# An antibody Fv against a bacterial helix-turn-helix regulator

The starting design was an antibody Fv set against helices and strands of a bacterial helix-turn-helix transcriptional regulator.

Target: MIVANTKLLKTERVKRGLSKTDLAKKLGVNHSVIVRVEQAKGTSPRTAKAICDFFNLPFEELFTIVEQPSGR

Starting design: VH: QVQLQQPGTELVNPGASLKMSCKTSGYTFTKYFVHWVKQTPGQGLEWIGAILPGFDIISYSQKFKGKATLTTDTSSSTAYMQLSSLTSEDSAVYYCARANQRAMDYWGQGTSVTVSS VL: QIVLTQSPSSLAVSVGEKVTLSCKSSQSLVSPSSGQNALAWYQQKSGRSPKLLLHWASTRASGVPDRFTGSGSGTDFTLTISSVKAEDLAVYYCQQYYTMQRTFGGGTKLEIK

Computed backbone of the complex, before any changes:
């Protein structure tokens, strides 16, 4: 399960003057996707990559892989 | 014992494609990025891209987009790089390396690729 | 793209001398999550693959002798070899991992007189 470093992600978004809705539009995803990511819910590899590409930060900076048997 | 094994040499024709392997052992393959690095004589080290096996999170150097394609086979713990439309400029040594805490702590021995007519 | 500039491009020293190699980055390499500098140093001997010497600018990789030390922060980094041995003949590369797009310095060739 891929989980965001939520403190860093929020800081980087806010630094750029972006609301969660703004970021969702920039990434071409639903607003609820960004809300869940910033709540430390699991995310898809596609969404994680899109976020890393947008912020120009490596995966290991913004995300952690958590060993969870249940789908989150 | 962490190991990354690469074929030693590849001789290929211009215009062909080449898929080279990086067979890993001694660690959990899906836990670490595998990076690919090109080295030509006198030009040092160039980063090509990286892949996280299992999740298939892939990043490419801008220079190598469209040239290199990274894949993995998790059942055999093997990473692959395919180079397309080969020219003499692709003649180089190609390394695979494991990233741990983002630095490349284990490297393959390199595959020497020669593109000739 | 982050550019790393290494200097000198080459140097020759005697066994036992102190060597200082420079790596300068076009932007700060301070990791926003850890506060550490996202810079590695590699040693490459002729005919061999690169070997990790240091990561996070100053942390030695396993098995690396303590004569190899790293220092610096932000944009300016130094690899120091306190007393050079004949086996230290190699090219030394710095490499940033601040972004997913890794870049290497051009290398410094160390020769032994």
């Amino acid at each position: 399960m891929i989980v965001a470093n939520t403190k860093l992600l929020k800081t980087e978004r806010v630094k750029r003057g972006l609301s969660k809705t703004d970021l969702a539009k920039k990434l071409g995803v639903n607003h609820s996707v960004i809300v869940r990511v910033e709540q430390a819910k699991g995310t898809s590899p596609r969404t994680a990559k899109a976020i890393c590409d947008f912020f120009n930060l490596p995966f290991e900076e913004l995300f952690t892989i958590v060993e969870q048997p249940s789908g989150r | 014992q962490v190991q990354l094994q690469q074929p030693g040499t590849e001789l290929v024709n211009p215009g062909a494609s080449l898929k080279m392997s990086c067979k890993t052992s001694g660690y959990t393959f899906t836990k670490y990025f595998v990076h690919w690095v090109k080295q030509t004589p006198g030009q040092g080290l160039e980063w090509i891209g990286a892949i996280l096996p299992g999740f298939d999170i892939i990043s490419y150097s801008q220079k190598f987009k469209g040239k290199a394609t990274l894949t993995t086979d998790t059942s055999s713990s093997t990473a692959y790089m395919q180079l397309s439309s080969l020219t003499s400029e692709d003649s180089a040594v190609y390394y695979c390396a494991r990233a741990n805490q983002r630095a490349m702590d284990y490297w393959g021995q390199g595959t020497s690729v020669t593109v000739s007519s | 793209q982050i550019v790393l500039t290494q200097s000198p491009s080459s140097l020759a020293v005697s066994v036992g001398e102190k060597v200082t190699l420079s790596c300068k980055s076009s932007q700060s390499l301070v990791s926003p999550s850890s506060g550490q500098n996202a810079l590695a140093w590699y040693q490459q001997k002729s005919g061999r693959s690169p070997k990790l010497l240091l990561h996070w600018a100053s942390t030695r990789a396993s098995g690396v002798p303590d004569r190899f030390t790293g220092s610096g922060s932000g944009t300016d980094f130094t690899l120091t070899i306190s007393s050079v041995k004949a086996e230290d003949l190699a090219v030394y590369y710095c490499q940033q991992y601040y972004t997913m797009q890794r870049t290497f310095g051009g290398g410094t060739k160390l020769e032994i007189k």

Every structure and outcome here was predicted, and none was tested experimentally. Numbering runs sequentially along each chain, and residues without a heavy-chain or light-chain label belong to the target.

Heavy-chain Phe33, Leu52, Phe55 and Ile57 covered a largely hydrophobic patch including Ile2, Pro45, Phe59 and Ile65. Heavy-chain Arg102 and light-chain Ser31 and Ser33 converged on Glu61, while light-chain Pro32 rested against Leu8 and Leu57.

## Heavy-chain R102H, light-chain S31K and P32R

This mutant's predicted affinity came out behind the starting design's. Heavy-chain His102 lost the arginine's salt bridge to Glu61, although light-chain Lys31 made one. Light-chain Arg32 left the leucines to pair with Glu12, close to the like-charged Lys15. The new ion pairs apparently did not repay what was lost.

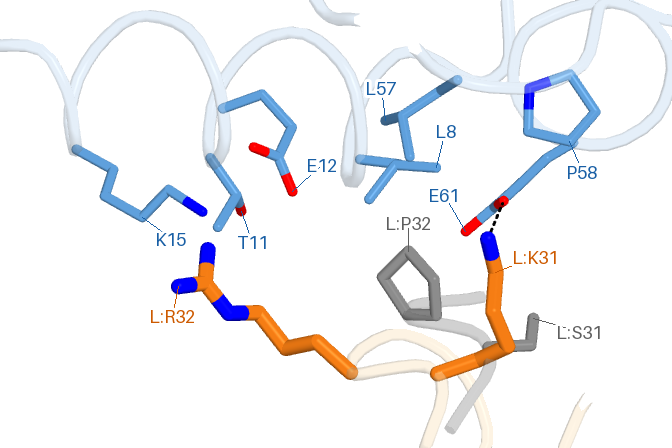
Light-chain P32R and S31K near Leu8, Glu12, Lys15 and Glu61, with old side chains gray, new ones orange and target residues blue. Throughout, dashed lines are the polar contacts of just the one model drawn; the text counts only contacts that most of the models share.

## Heavy-chain F33M and I58G, light-chain P32T

The computed verdict on these replacements was a loss. Heavy-chain Met33 no longer reached Phe59, and light-chain Thr32 kept only Leu8. Heavy-chain Gly58 preserved the backbone hydrogen bond to Lys49, so thinner packing at the other two sites may have been responsible.

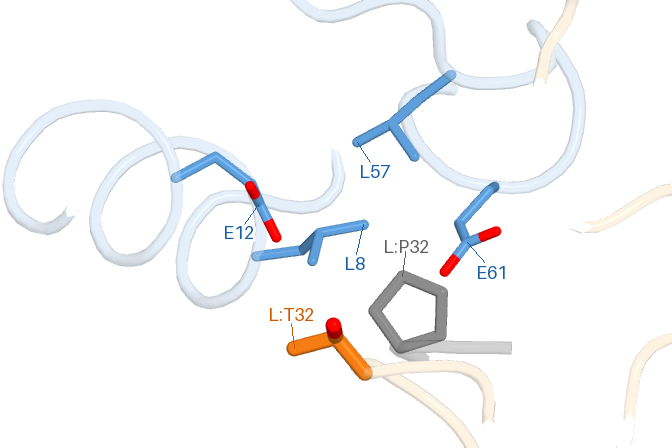
Light-chain P32T beside Leu8, Glu12, Leu57 and Glu61.

## Light-chain P32D

Alone, P32D left the antibody a weaker predicted binder. The aspartate paired with Lys15 but sat near the negative Glu12 and gave up the proline's packing. Light-chain Ser33 also lost its backbone bond to Glu61. Proline probably both fitted the leucines and held the loop in shape.

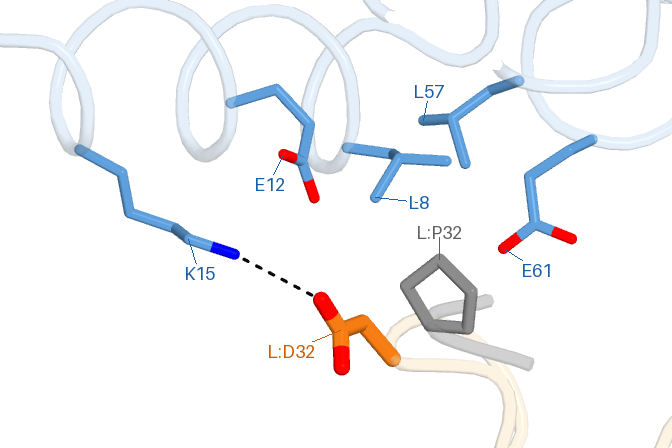
Light-chain P32D with Leu8, Glu12, Lys15, Leu57 and Glu61.

## Heavy-chain F55Y, light-chain S33R and T99I

This mutant's modelled grip tightened, and it became the running best. Light-chain Arg33 kept the backbone bond to Glu61, packed against it and Asn5, and hydrogen-bonded to the Glu60 backbone. Light-chain Arg102 settled against Pro58. Heavy-chain Tyr55 retained the phenylalanine's partners, and light-chain Ile99 stayed peripheral. The longer reach of light-chain Arg33 was a plausible contributor, but no replacement was isolated.

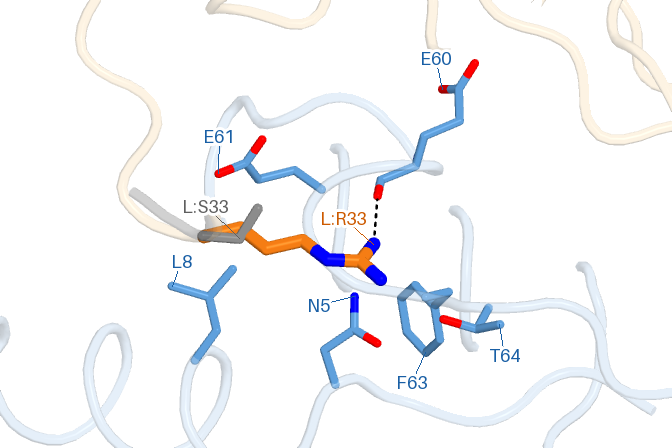
Light-chain S33R among Asn5, Leu8, Glu60 and Glu61.

## Heavy-chain L52I, light-chain S31L and I99L

With these replacements, the antibody was predicted to bind far less tightly. Leucine could not supply light-chain Ser31's hydrogen bond to Glu61, but the complex was modelled too uncertainly for contacts to explain the drop.

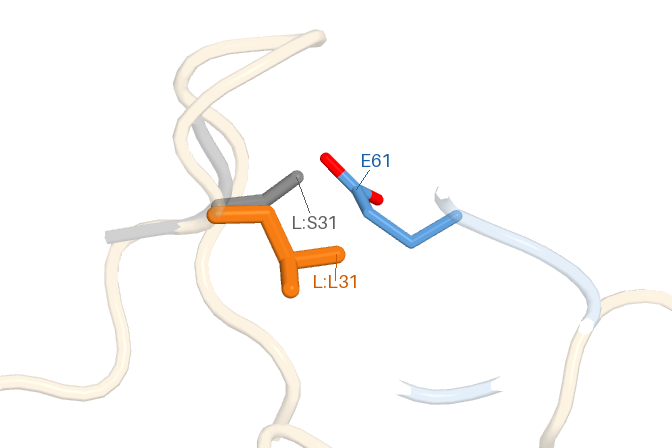
Light-chain S31L and Glu61.

## Heavy-chain F33Q and I57V, light-chain P32D

According to the prediction, this mutant was much worse at holding the target. Heavy-chain Gln33 only grazed Phe59 and Glu60, where the aromatic ring had packed, while heavy-chain Val57 kept its partners. Light-chain Asp32 again lay between Glu12 and Lys15. Losing the ring may have compounded an already unfavorable replacement.

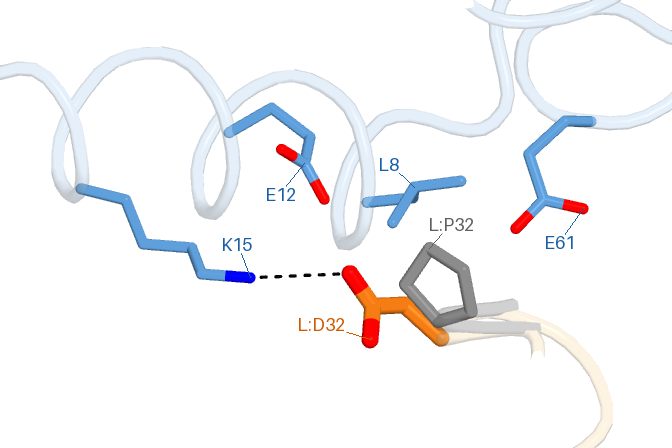
Light-chain P32D near Leu8, Glu12, Lys15 and Glu61.

## Light-chain S31I

The computed affinity of S31I fell behind the running best. Isoleucine touched Glu61 but could not hydrogen-bond to it. Next door, light-chain Pro32 slipped off Leu8, and light-chain Arg33 exchanged its backbone-mediated bonds for a salt bridge. A small hydroxyl seemed to suit this carboxylate better than a branched hydrocarbon.

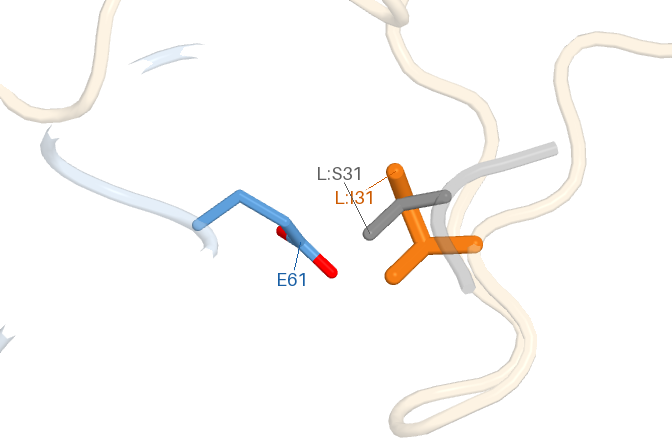
Light-chain S31I beside Glu61.

## Heavy-chain Y55Q, light-chain I99R and R102G

Here the predicted verdict was a large loss. Heavy-chain Gln55 largely withdrew from Ile2, Pro45 and Ile65, and light-chain Gly102 surrendered both the Pro58 packing and a salt bridge to Glu60. Light-chain Arg99 reached Asn56 and Leu57, apparently too little compensation.

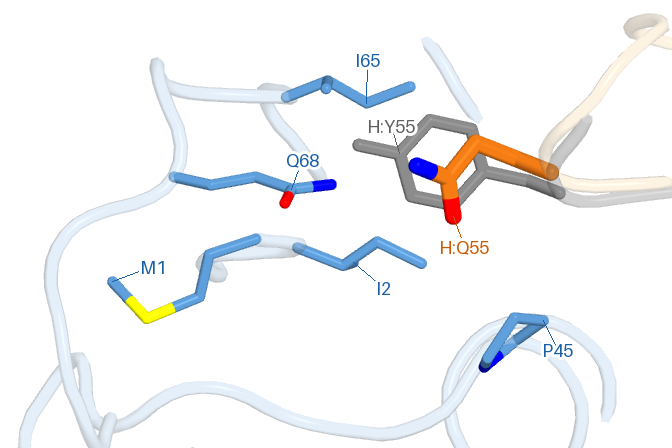
Heavy-chain Y55Q with Met1, Ile2, Pro45, Ile65 and Gln68.

## Heavy-chain I58R

I58R left the antibody about as good a predicted binder, and was not kept. The hydrogen bond to Lys49 survived. Because it came from the backbone, the side chain probably mattered little.

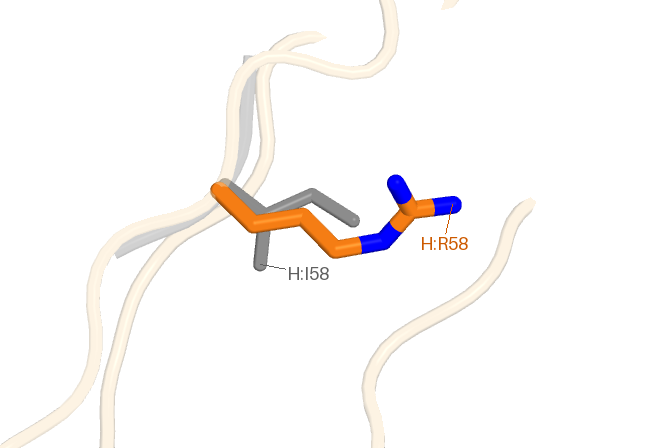
Heavy-chain I58R, with no target residue near enough to draw.

## Light-chain I99Y

The modelled grip of I99Y loosened sharply. The tyrosine packed against Asn56, which isoleucine had only brushed, and light-chain Met100 met Pro58. However, light-chain Arg102 lost both Pro58 and Glu60. The bulky ring may have rearranged the loop, buying edge contacts at the expense of more valuable ones.

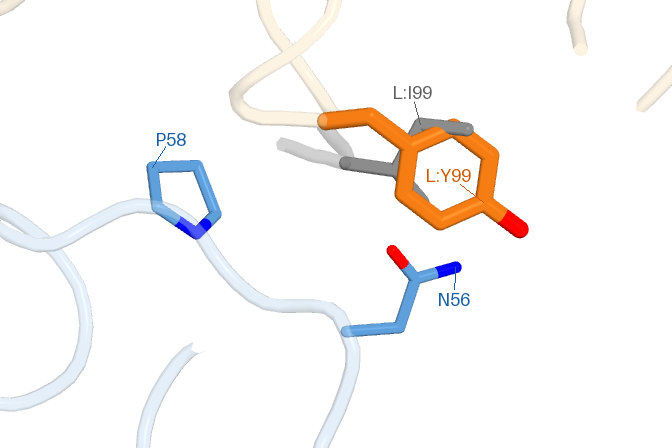
Light-chain I99Y near Asn56 and Pro58.

## Heavy-chain R102Q, light-chain S31N and R33E

This mutant appeared, in the model, to bind much less tightly. Heavy-chain Gln102 and light-chain Asn31 both hydrogen-bonded to Glu61, but the heavy-chain salt bridge was gone. Light-chain Glu33 abandoned Glu60 and Glu61 for Lys7, Leu8 and Thr11, suggesting that the acidic pair repelled it.

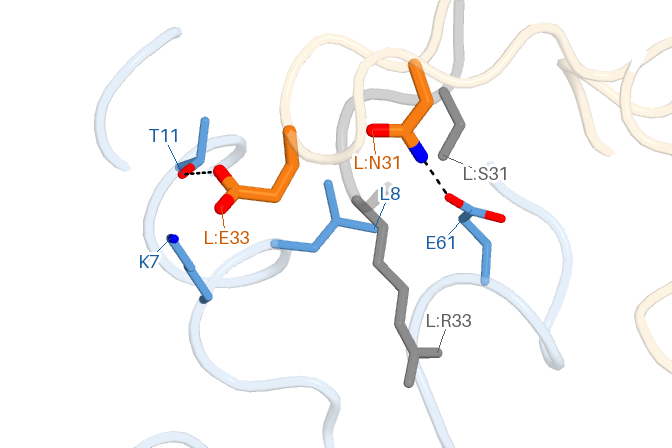
Light-chain R33E and S31N with Lys7, Leu8, Thr11 and Glu61, the old binder laid onto the new pose.

## Heavy-chain R102L

By the prediction, R102L made the antibody better at holding the target, and this became the running best. Leucine gave up the salt bridge but kept packing against Glu60 and Glu61 and added Pro58. Light-chain Arg33 now paired with Glu61 in place of its backbone-mediated bonds, and light-chain Ile99 met Asn56. Compact hydrophobic packing seemed worth more here than charge, perhaps because another arginine could serve Glu61.

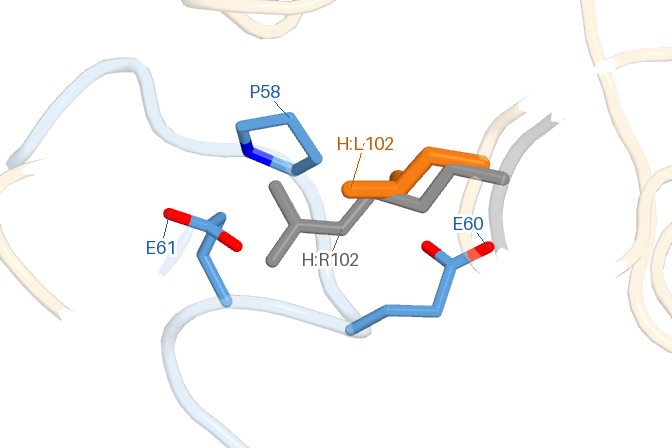
Heavy-chain R102L against Pro58, Glu60 and Glu61.

## Heavy-chain I58D

The predicted affinity of I58D came out roughly even, so the running best stood. Aspartate added a salt bridge to Lys49 alongside the backbone bond. An exposed ion pair often barely repays the water it displaces, which might explain the tie.

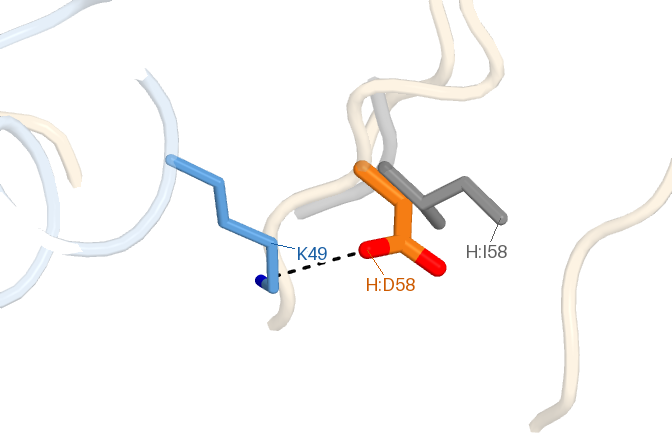
Heavy-chain I58D beside Lys49.

## Heavy-chain L52P, Y55W and I58D

The computed verdict was a heavy loss. Heavy-chain Trp55 added Met1 and Pro45 to the tyrosine's contacts, and heavy-chain Pro52, like the leucine, hardly touched the target. But heavy-chain Asp58 lost the bond to Lys49, and light-chain Arg33 lost its salt bridge. Since I58D alone had been neutral, the proline or tryptophan may have distorted the loop.

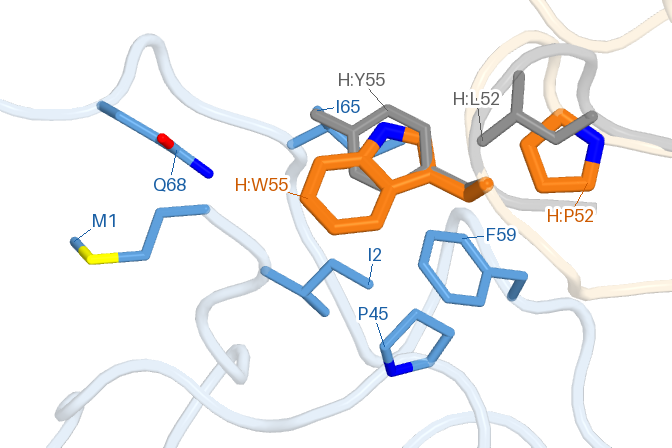
Heavy-chain Y55W and L52P with Met1, Ile2, Pro45, Phe59 and Ile65.

## Heavy-chain L102Y, light-chain Y97L and Q101M

These replacements left a far weaker predicted binder. Heavy-chain Tyr102 hydrogen-bonded to Glu61 but lost Pro58, and light-chain Arg33 reverted from its salt bridge to backbone-mediated bonds. Both light-chain sites had scarcely met the target, though changing them could have disturbed the loop's support.

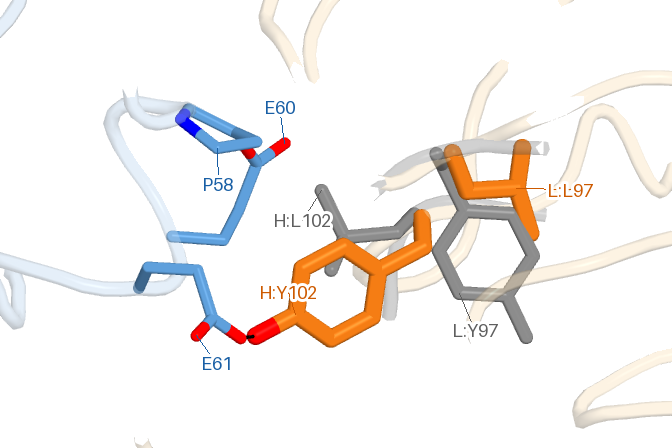
Heavy-chain L102Y and light-chain Y97L near Pro58, Glu60 and Glu61.

## Heavy-chain I58D, light-chain Y98V and M100S

This mutant's predicted grip tightened, making it the running best. Light-chain Ser100 gave up the methionine's packing on Cys52 and Asp53, but kept the backbone bond to Asn56, added another, and nestled against Asn56 and Leu57. Light-chain Val98 remained marginal, and heavy-chain Asp58 paired with Lys49. As I58D alone had tied, the gain probably involved the light-chain pair, whose smaller side chains may have allowed a closer fit.

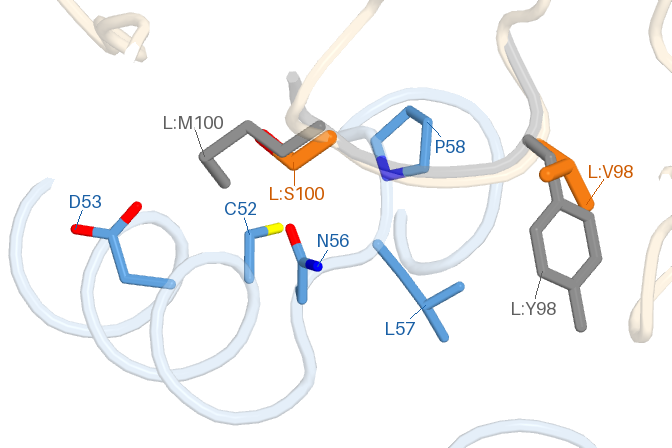
Light-chain M100S and Y98V with Cys52, Asp53, Asn56, Leu57 and Pro58.

## Heavy-chain L52Y, light-chain Q101H and R102M

With these replacements, the antibody was expected to bind much less tightly. Heavy-chain Tyr52 gained packing on Ile65, and light-chain His101 stayed peripheral. Light-chain Met102, however, lost the arginine's hold on Pro58 and Glu60, while light-chain Ser100 lost Leu57 and a bond to Asn56. Losing that arginine's contacts had again accompanied a large drop, although it was never replaced alone.

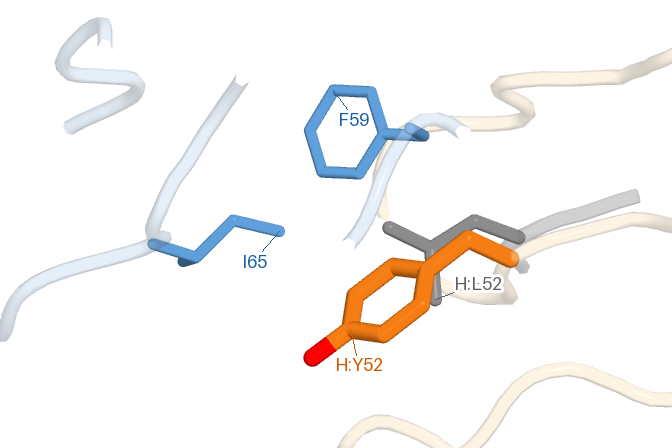
Heavy-chain L52Y beside Phe59 and Ile65.

## What this target wants from a binder

The overall best carried heavy-chain F55Y, I58D and R102L with light-chain S33R, Y98V, T99I and M100S. It was predicted to bind far better than the start, with a confidently modelled interface.

Final design: VH: QVQLQQPGTELVNPGASLKMSCKTSGYTFTKYFVHWVKQTPGQGLEWIGAILPGYDIDSYSQKFKGKATLTTDTSSSTAYMQLSSLTSEDSAVYYCARANQLAMDYWGQGTSVTVSS VL: QIVLTQSPSSLAVSVGEKVTLSCKSSQSLVSPRSGQNALAWYQQKSGRSPKLLLHWASTRASGVPDRFTGSGSGTDFTLTISSVKAEDLAVYYCQQYVISQRTFGGGTKLEIK

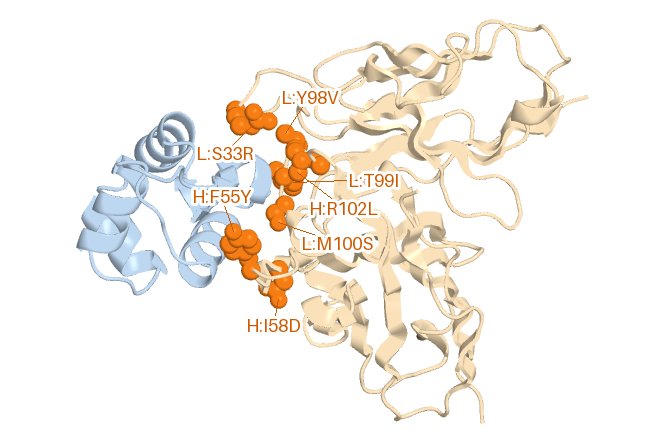
The final complex, with the target pale blue, the binder pale orange and side chains that differ from the start as orange spheres.

The predictions favored covering the hydrophobic patch with aromatic rings at heavy-chain 33 and 55, alongside heavy-chain Ile57. Heavy-chain 58 bound Lys49 through its backbone and tolerated either charge.

Around Pro58, Glu60 and Glu61, they favored a division of labor: leucine at heavy-chain 102 for packing, arginines at light-chain 33 and 102 for the carboxylates, and serine at light-chain 31 for a hydrogen bond. Light-chain 32 did best as proline against the leucines, and a small serine at light-chain 100 suited the approach to Asn56.

The single replacements argued against aspartate at light-chain 32, isoleucine at light-chain 31 and a bulky ring at light-chain 99. Less directly, the combined ones argued against an acid at light-chain 33, glutamine in place of the heavy-chain rings, and removing light-chain Arg102. Throughout, a new contact was no guarantee of better predicted binding, especially when it displaced an existing one.